# Swapping nanobody side chains against a DUF2116 zinc-ribbon protein

A methionine projects from a helix of the DUF2116 family Zn-ribbon domain-containing protein, offering a flexible, hydrophobic side chain among largely polar neighbors. The surface around it was the target for a 117-residue nanobody. All structures and binding outcomes here were estimated by computation, and none was measured.

Target sequence: MKNCLECNEKIIGREDKKFCSDGCRNAYNNKINKDSTNLMRNINNKLRKNYRILSDLNPEGKGKISRTKLLSKGFDFEFFTSVLITKTGNTYYFLYDQGYRILEDDYYMLVKKEN

Starting nanobody: QVQLQESGGGLVQPGGSLRLSCAASGSTISLDFMGWYRQAPGKQREPVAISLGESLEFYAEPVKGRFTISRDNAQNKVYLQMNSLKPEDTAVYYCWLLQFFSDDLSWGQGTQVTVSS

Backbone model:
């Protein structure tokens, strides 16, 4: 027994039936296709995942990790919230207070920003 | 629950300027997305300008170079400076916030911007 995904009424029919009527299917699909915030939610989800990966790997606020290990956790290097370039030319990438600095040979120093 | 309050809308002539303001009440952080959507009569609500954290900004193509988003994290406010306004900018402008950790979405009640001679 399943309930309609749109109106939540009981569905009678095949086990793979998801909607009680064509009208409910169309309304549900229209809502999904027209959600104007989906892009921003997807971006936020990527940023949050990266944040949690860095936070979990760096509980002490200093750490070193390889690019391969970050990628194995699902880290996406295209998603960050800020960049800091120091006077000496070092570049730090941050997700809020969690960040990394690029090192040699595909290694990264994990850092925590005081704010 | 974050609540949003817009101000600064009104009637302006083409080529004019307006500055929208939105105050957020409740606990927010700099990673929360804040910004502006708009909805013209008969059209879907669309993003206009979004602050994506501390240094990243999104602008819809029709407003690039004319609108500037800015953010005051100390006062929990976001602003939209709208310059060189055109009749097609006429819409209800909604303040918008997406919380980073909870993914909770908040909308303001909207403020009318009308660009007409």
């Amino acid at each position: 027994m399943k309930n309609c995904l749109e109106c939540n009424e009981k569905i009678i029919g095949r086990e793979d039936k998801k909607f009680c009527s064509d009208g409910c299917r169309n309304a549900y699909n229209n809502k999904i296709n027209k959600d104007s915030t989906n892009l921003m939610r997807n971006i936020n989800n990527k940023l949050r995942k990266n944040y949690r990966i860095l936070s979990d790997l760096n509980p002490e606020g200093k750490g070193k990790i390889s690019r391969t290990k970050l990628l194995s956790k699902g880290f996406d290097f295209e998603f960050f919230t800020s960049v800091l370039i120091t006077k000496t030319g070092n570049t730090y990438y941050f997700l809020y207070d969690q960040g990394y600095r690029i090192l040699e040979d595909d290694y990264y120093m994990l850092v925590k920003k005081e704010n | 629950q974050v609540q949003l309050q817009e101000s600064g809308g009104g009637l302006v002539q083409p080529g004019g300027s307006l500055r929208l303001s939105c105050a957020a009440s409740g606990s927010t952080i700099s990673l929360d997305f804040m910004g502006w959507y708009r909805q013209a009569p008969g059209k879907q609500r669309e993003p206009v300008a979004i602050s994506l954290g501390e240094s990243l900004e999104f602008y819809a193509e029709p407003v690039k170079g004319r609108f500037t988003i800015s953010r005051d994290n100390a006062q929990n406010k976001v602003y939209l400076q709208m310059n060189s306004l055109k009749p097609e900018d006429t819409a209800v402008y909604y303040c918008w916030l997406l919380q980073f950790f909870s993914d909770d979405l908040s909308w303001g009640q909207g403020t009318q911007v009308t660009v007409s001679s």

Numbering runs sequentially along each chain, without an antibody numbering scheme. In the starting model, the nanobody's F33, I50, F58 and W96 surrounded that methionine, the target's M40. CDR3 lay along the same helix, while CDR1 reached the target's Y96 and CDR2 met a strand at the target's T81.

Every swap was made in the nanobody. Each variant was built on the best design so far, the incumbent, and compared with it.

## Q99N

Shortening this CDR3 amide was predicted to be neutral, and the starting design stayed. Both residues hydrogen-bonded to the target's N44 through their backbone, which probably made side-chain length unimportant here.

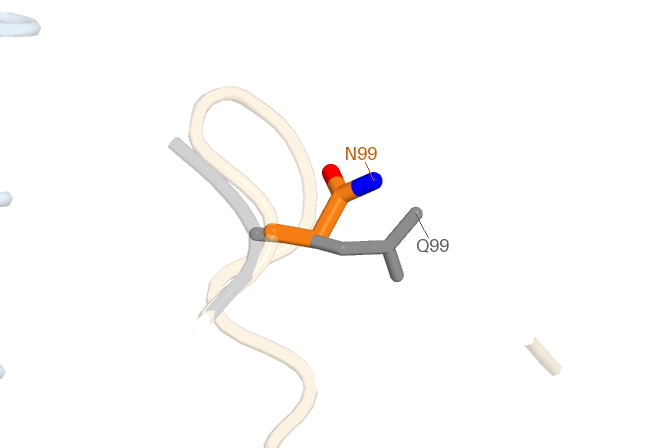
Q99N is shown with the old side chain gray and the new one orange; target residues, blue in these close-ups, are too distant to appear here. In every panel, a dashed line is a polar contact in that particular model; some don't hold up in repeat predictions, and the text doesn't count them.

## S55D

This CDR2 swap brought a large predicted loss. The serine had hydrogen-bonded to the backbone of the target's T81, whereas the aspartate variant could not be placed reliably. A carboxylate cannot donate a hydrogen bond as a hydroxyl does, and its charge may have been costly so near the strand.

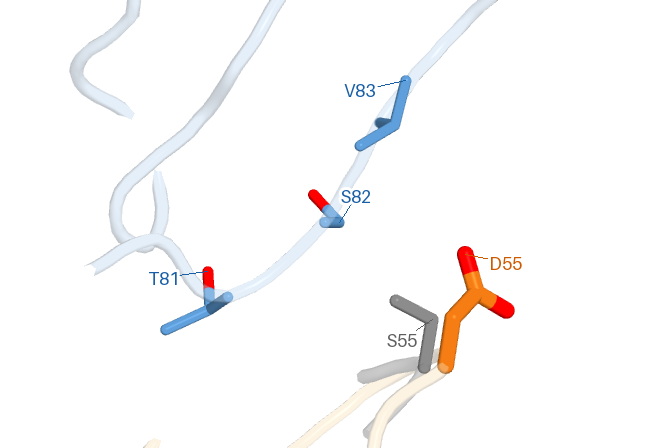
S55D is shown beside the target's T81, S82 and V83.

## D32Y

The calculation was indifferent to tyrosine at this CDR1 position, so the incumbent stood. The aspartate had no consistent partner, and the new ring only grazed the target's Y96. Nearby contacts were traded without net benefit, suggesting a position at the interface's edge.

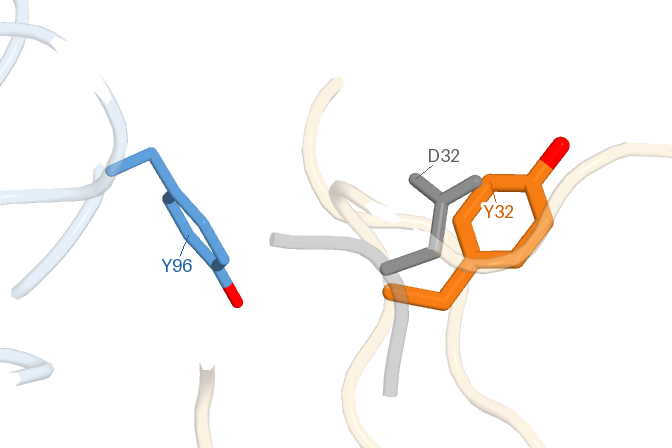
D32Y is shown near the target's Y96.

## L31F, F33I, S55T and F101L

With these swaps across all three CDRs, the nanobody was less likely to bind, by the model. No dependable pose emerged. Previously, L31 had touched the target's Y96, S55 its T81 and F101 its Y51, while F33 had covered the target's M40, I43, N44 and L47. Isoleucine may have filled that broad patch poorly, but no single swap could be blamed.

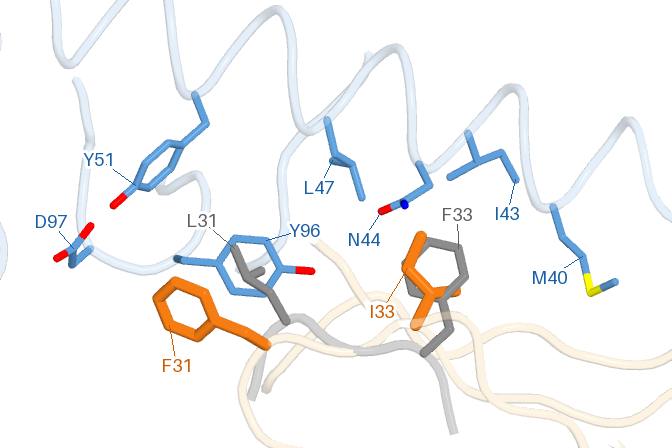
F33I and L31F are shown with the target's M40, I43, N44, L47, Y51, Y96 and D97.

## L31D

Aspartate at this CDR1 position was strongly disfavored by the calculation. Leucine had rested against the target's Y96, and its replacement left the complex without a settled arrangement. A short, charged side chain was presumably a poor partner for an aromatic ring.

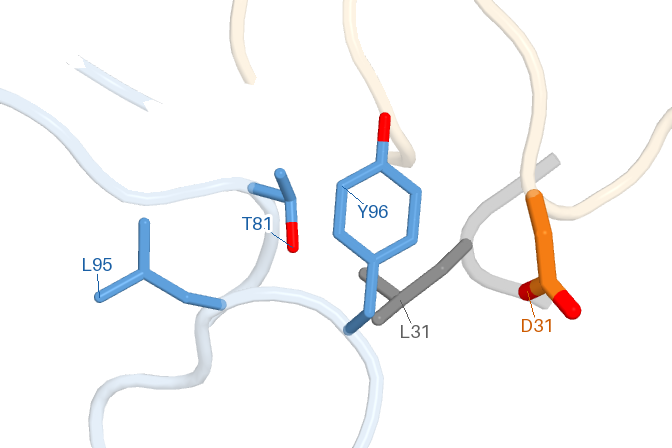
L31D is shown near the target's T81, L95 and Y96.

## L31F, D32Y, L98M and L105I

These CDR1 and CDR3 swaps gave a large predicted gain, and all four entered the new incumbent. F31 kept leucine's contact with the target's Y96 and reached its Y51 and D97 as well, while Y32 only brushed Y96. M98 added the target's M40 to the R41 and N44 that leucine had touched. I105 stayed on the target's T37 but left R41.

CDR2 also settled differently. The backbones of L52 and L56 formed hydrogen bonds with the target's Y96 and T81, respectively, and S55 moved its bond to the backbone of the target's V83. A broader ring and a flexible methionine plausibly improved the fit, though the gain belonged to the whole set.

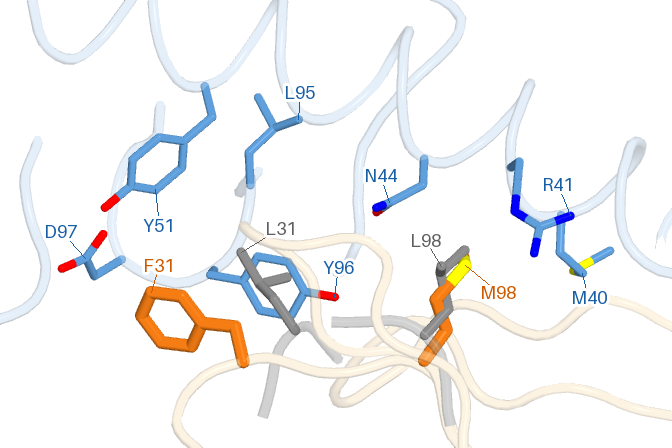
L98M and L31F are shown with the target's M40, R41, N44, Y51, L95, Y96 and D97.

## M98Q

This CDR3 swap was predicted to be highly deleterious. Methionine had lain against the target's M40, R41 and N44, but glutamine yielded no reliable pose. Since the two are similar in length, the likely problem was a polar amide where leucine and methionine had supplied hydrophobic surface.

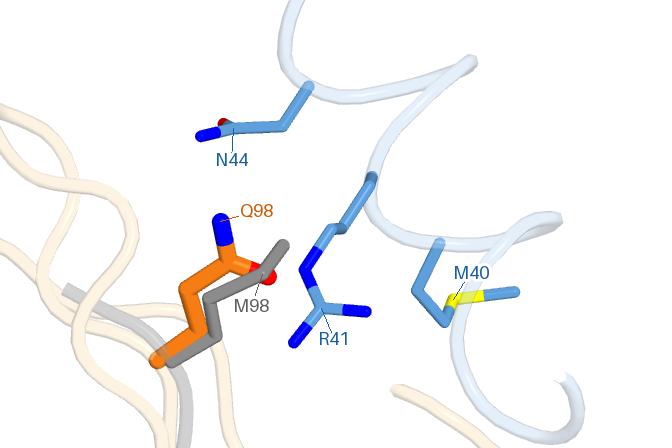
M98Q is shown beside the target's M40, R41 and N44.

## F100N

Asparagine at this CDR3 position made binding much less likely, by the model. F100 had nestled among the target's L47, R48, Y51 and Y96, with its backbone hydrogen-bonded to the target's N44 and R48. The variant's placement was uncertain, probably because a small amide could not replace the ring's packing.

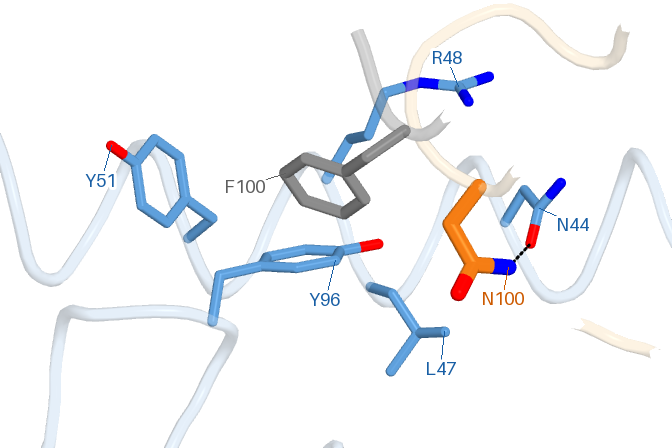
F100N is shown with the target's N44, L47, R48, Y51 and Y96.

## I50N, L52E, L56H and F100Y

A large predicted loss followed these CDR2 and CDR3 swaps, and no credible pose was found. In the incumbent, I50 had touched the target's M40, L52 had bonded to its Y96, and L56 had covered its F80 and T81. Every swap, including the hydroxyl added to F100, made a nonpolar side chain more polar. That may explain the loss, but it did not single out a culprit.

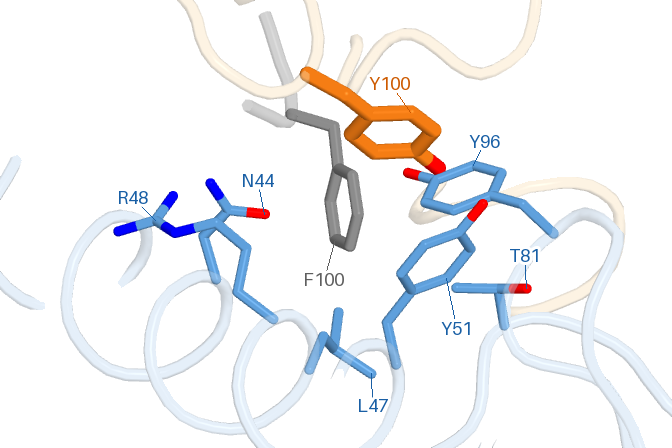
F100Y is shown with the target's N44, L47, R48, Y51, T81 and Y96.

## F100V

Valine in place of the CDR3 ring was disfavored by the calculation. It kept the backbone hydrogen bonds to the target's N44 and R48 and still touched Y96, but no longer packed against L47, R48 or Y51. CDR2 also lost bonds to the target's strand. Together with F100N, this suggested that the position needed both hydrophobicity and size.

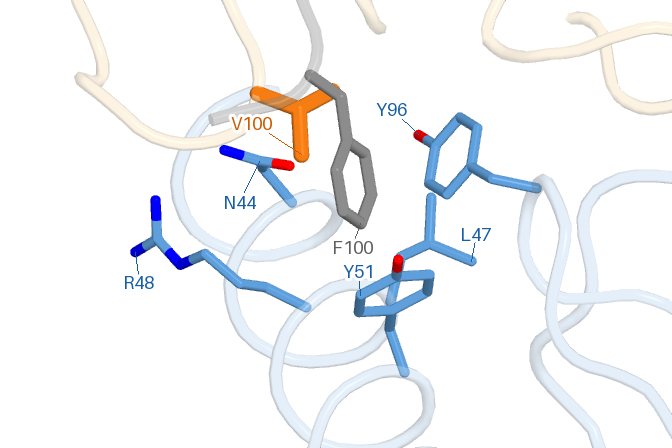
F100V is shown with the target's N44, L47, R48, Y51 and Y96.

## S55T, L56W, F100L and I105V

This CDR2 and CDR3 combination was predicted to be strongly deleterious, and its pose was unresolved. S55 and L56 had fitted along the target's F80 to V83, where larger residues may have been crowded. Meanwhile, F100 lost its ring and I105, which had touched the target's T37, was shortened. Their separate effects remained unknown.

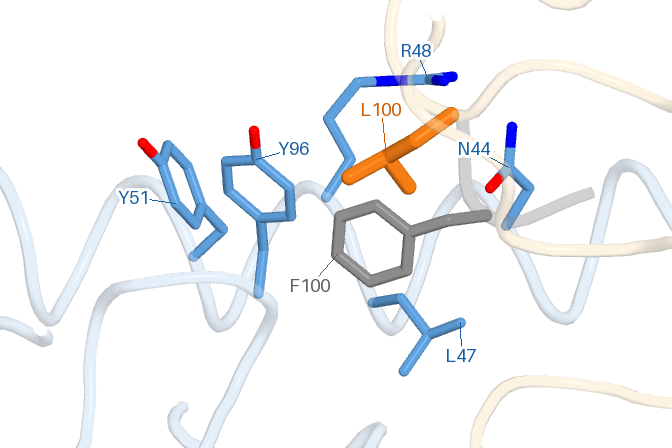
F100L is shown with the target's N44, L47, R48, Y51 and Y96.

## F31T

The calculation heavily disfavored threonine at this CDR1 position. Phenylalanine had spanned the target's Y51, Y96 and D97, and without it no convincing complex emerged. As with L31D, a small polar residue seemed ill suited to these tyrosines.

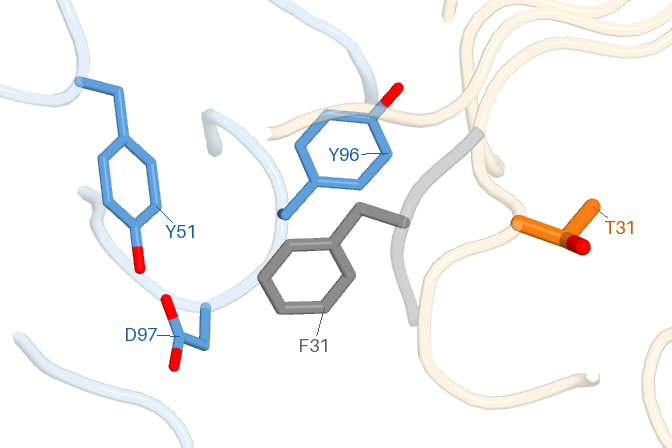
F31T is shown beside the target's Y51, Y96 and D97.

## E54G

Removing this CDR2 side chain produced a predicted gain, and G54 joined the incumbent. Glutamate had formed a salt bridge with the target's K113, whereas glycine merely skimmed the target's T81 and S82. The contacts did not explain the gain. Exposed salt bridges often contribute little, and glycine may have let the loop sit more comfortably.

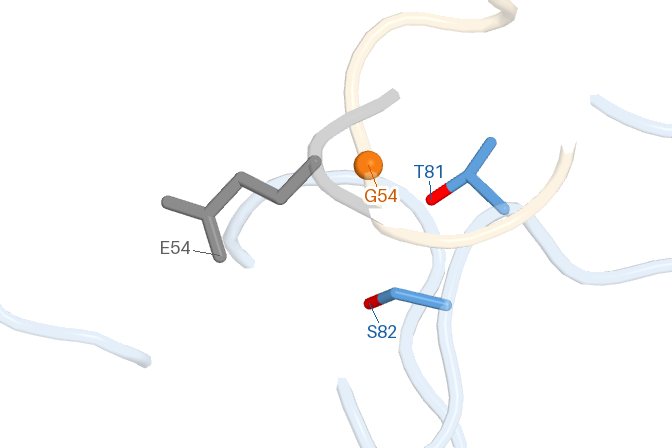
E54G is shown near the target's T81 and S82.

## L56T

This CDR2 swap caused a large predicted loss. Threonine preserved both the packing and the backbone-to-backbone hydrogen bond with the target's T81, but fell short of the target's F80. Leucine's hydrophobic reach to that ring was apparently valuable even with the backbone pairing intact.

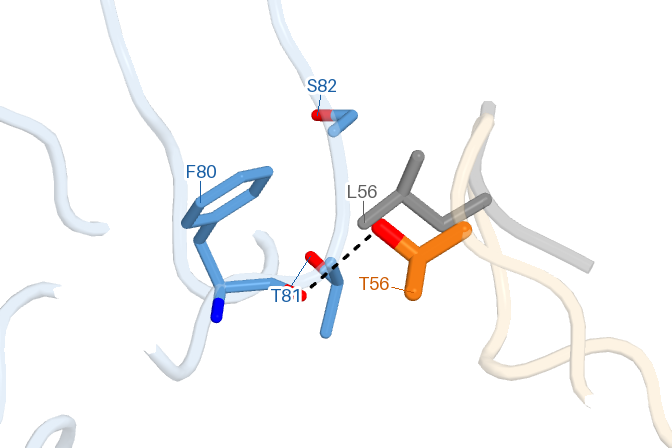
L56T is shown beside the target's F80, T81 and S82.

## L52V

By the model, valine at this CDR2 position left binding about as likely, and L52 was retained. The backbone hydrogen bond to the target's Y96 survived. Valine gained contact with the target's T81 while the nanobody's F58 slipped off the target's L39 and M40, changes that may have offset each other.

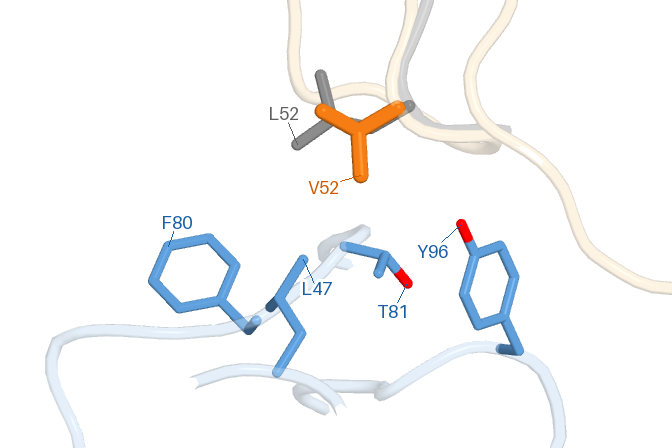
L52V is shown with the target's L47, F80, T81 and Y96.

## F31L, F33K, F100L and F101W

These CDR1 and CDR3 swaps left the nanobody far less likely to bind, by the model. Its position on the target became uncertain. F31 and F100 lost rings that had met the target's Y51 and Y96, and F101, also on Y51, grew bulkier. Lysine brought a charge to the position that had covered the target's M40, I43 and L47. Any of these could have contributed.

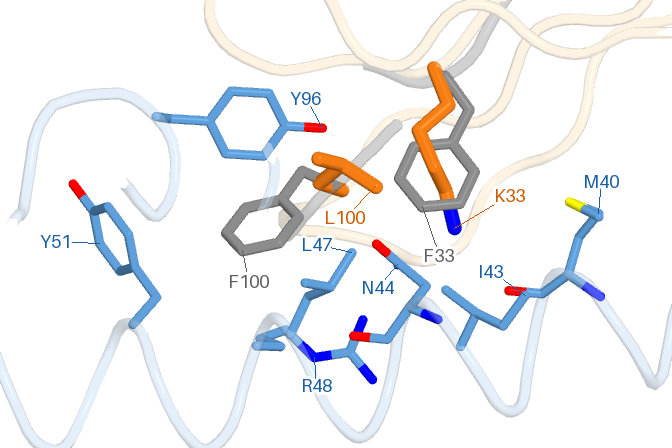
F100L and F33K are shown with the target's M40, I43, N44, L47, R48, Y51 and Y96.

## F31Y, F33M, L52M and S106Y

Taken together, these swaps in all three CDRs were predicted to be neutral, and none was kept. Y31 retained phenylalanine's partners and added a hydrogen bond to the target's D97, while M33 covered the same helical patch as F33. M52 reached the target's I43, L47 and T81, and Y106 lay against the target's N26, which serine had scarcely touched. However, L56 lost its backbone pairing with the target's T81, and I50 left the target's M40. New contacts thus did not guarantee a better design.

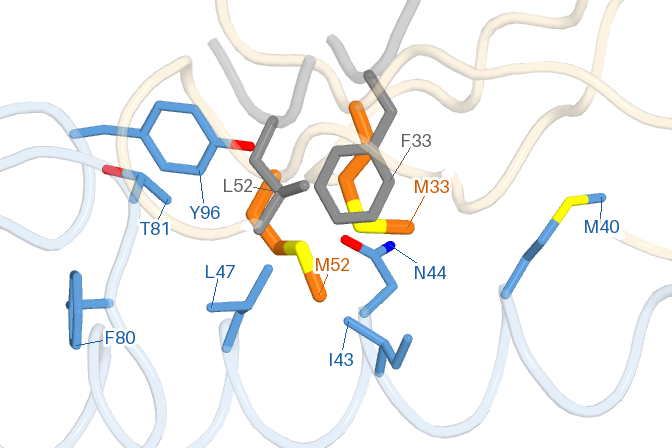
F33M and L52M are shown with the target's M40, I43, N44, L47, F80, T81 and Y96.

## I105Q

The calculation showed no real preference for this CDR3 swap, so I105 remained. Isoleucine had touched the target's N30 and T37. Glutamine gave up N30 but kept T37 and hydrogen-bonded to it, while the nanobody's Y37 lost its bond to the target's S36. These polar surroundings seemed able to accept either side chain.

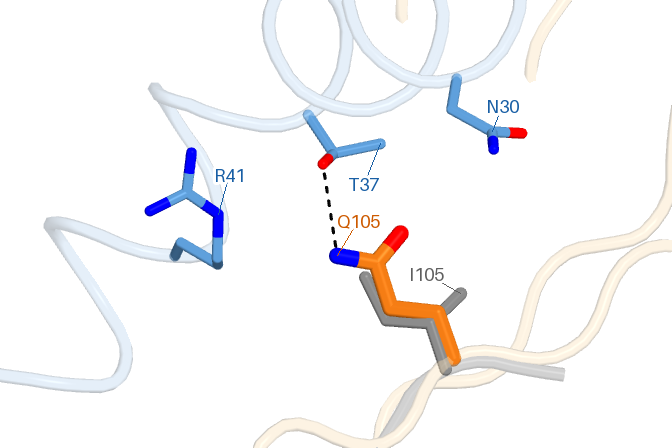
I105Q is shown near the target's N30, T37 and R41.

## F31Y, G54E, F58Y and F101L

The predicted loss from this set, spread over all three CDRs, was large. No trustworthy pose was obtained. The swaps added hydroxyls to F31, beside the target's tyrosines, and F58, on the target's L39 and M40. They also removed the F101 ring from the target's Y51 and restored E54. That reversal undid an earlier predicted gain, but its share of this loss was not isolated.

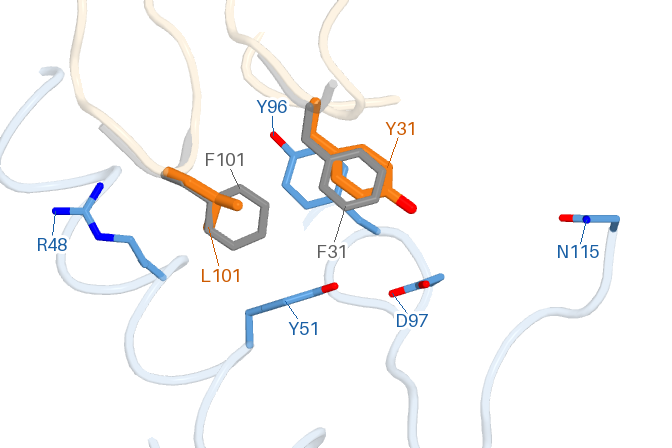
F31Y and F101L are shown with the target's R48, Y51, Y96, D97 and N115.

## The resulting design

The best design carried L31F, D32Y, E54G, L98M and L105I. The calculation strongly favored it over the start, although confidence in its modelled interface was only moderate.

Final nanobody: QVQLQESGGGLVQPGGSLRLSCAASGSTISFYFMGWYRQAPGKQREPVAISLGGSLEFYAEPVKGRFTISRDNAQNKVYLQMNSLKPEDTAVYYCWLMQFFSDDISWGQGTQVTVSS

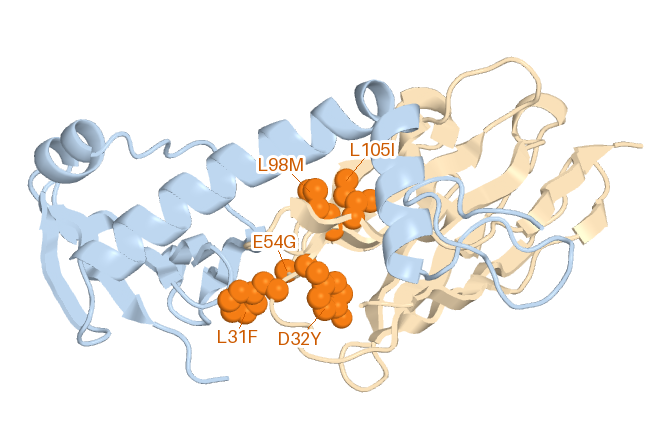
The final complex is shown with the target pale blue, the nanobody pale orange and the side chains that differ from the start as orange spheres.

## What this target wants from a binder

The predictions favored hydrophobic cover along the helix bearing the target's M40. At binder position 98, methionine was far preferable to glutamine. At position 33, phenylalanine covered the target's M40, I43 and L47, and methionine was tolerated within one combination.

Around the target's Y51 and Y96, the predictions favored large hydrophobic side chains, with phenylalanine at binder positions 31 and 100 in the best design. Small polar residues were strongly disfavored at both, and valine appeared too small at 100.

Along the target's F80 to V83, the favored CDR2 had glycine at 54, serine at 55 and leucine at 56, combining backbone hydrogen bonds with a hydrophobic reach to F80. Aspartate at 55 and threonine at 56 were swaps to avoid.

Binder positions 32, 52, 99 and 105 each tolerated a single swap. Overall, the calculation favored close nonpolar packing at the center, and disfavored replacing it with short, polar or charged side chains.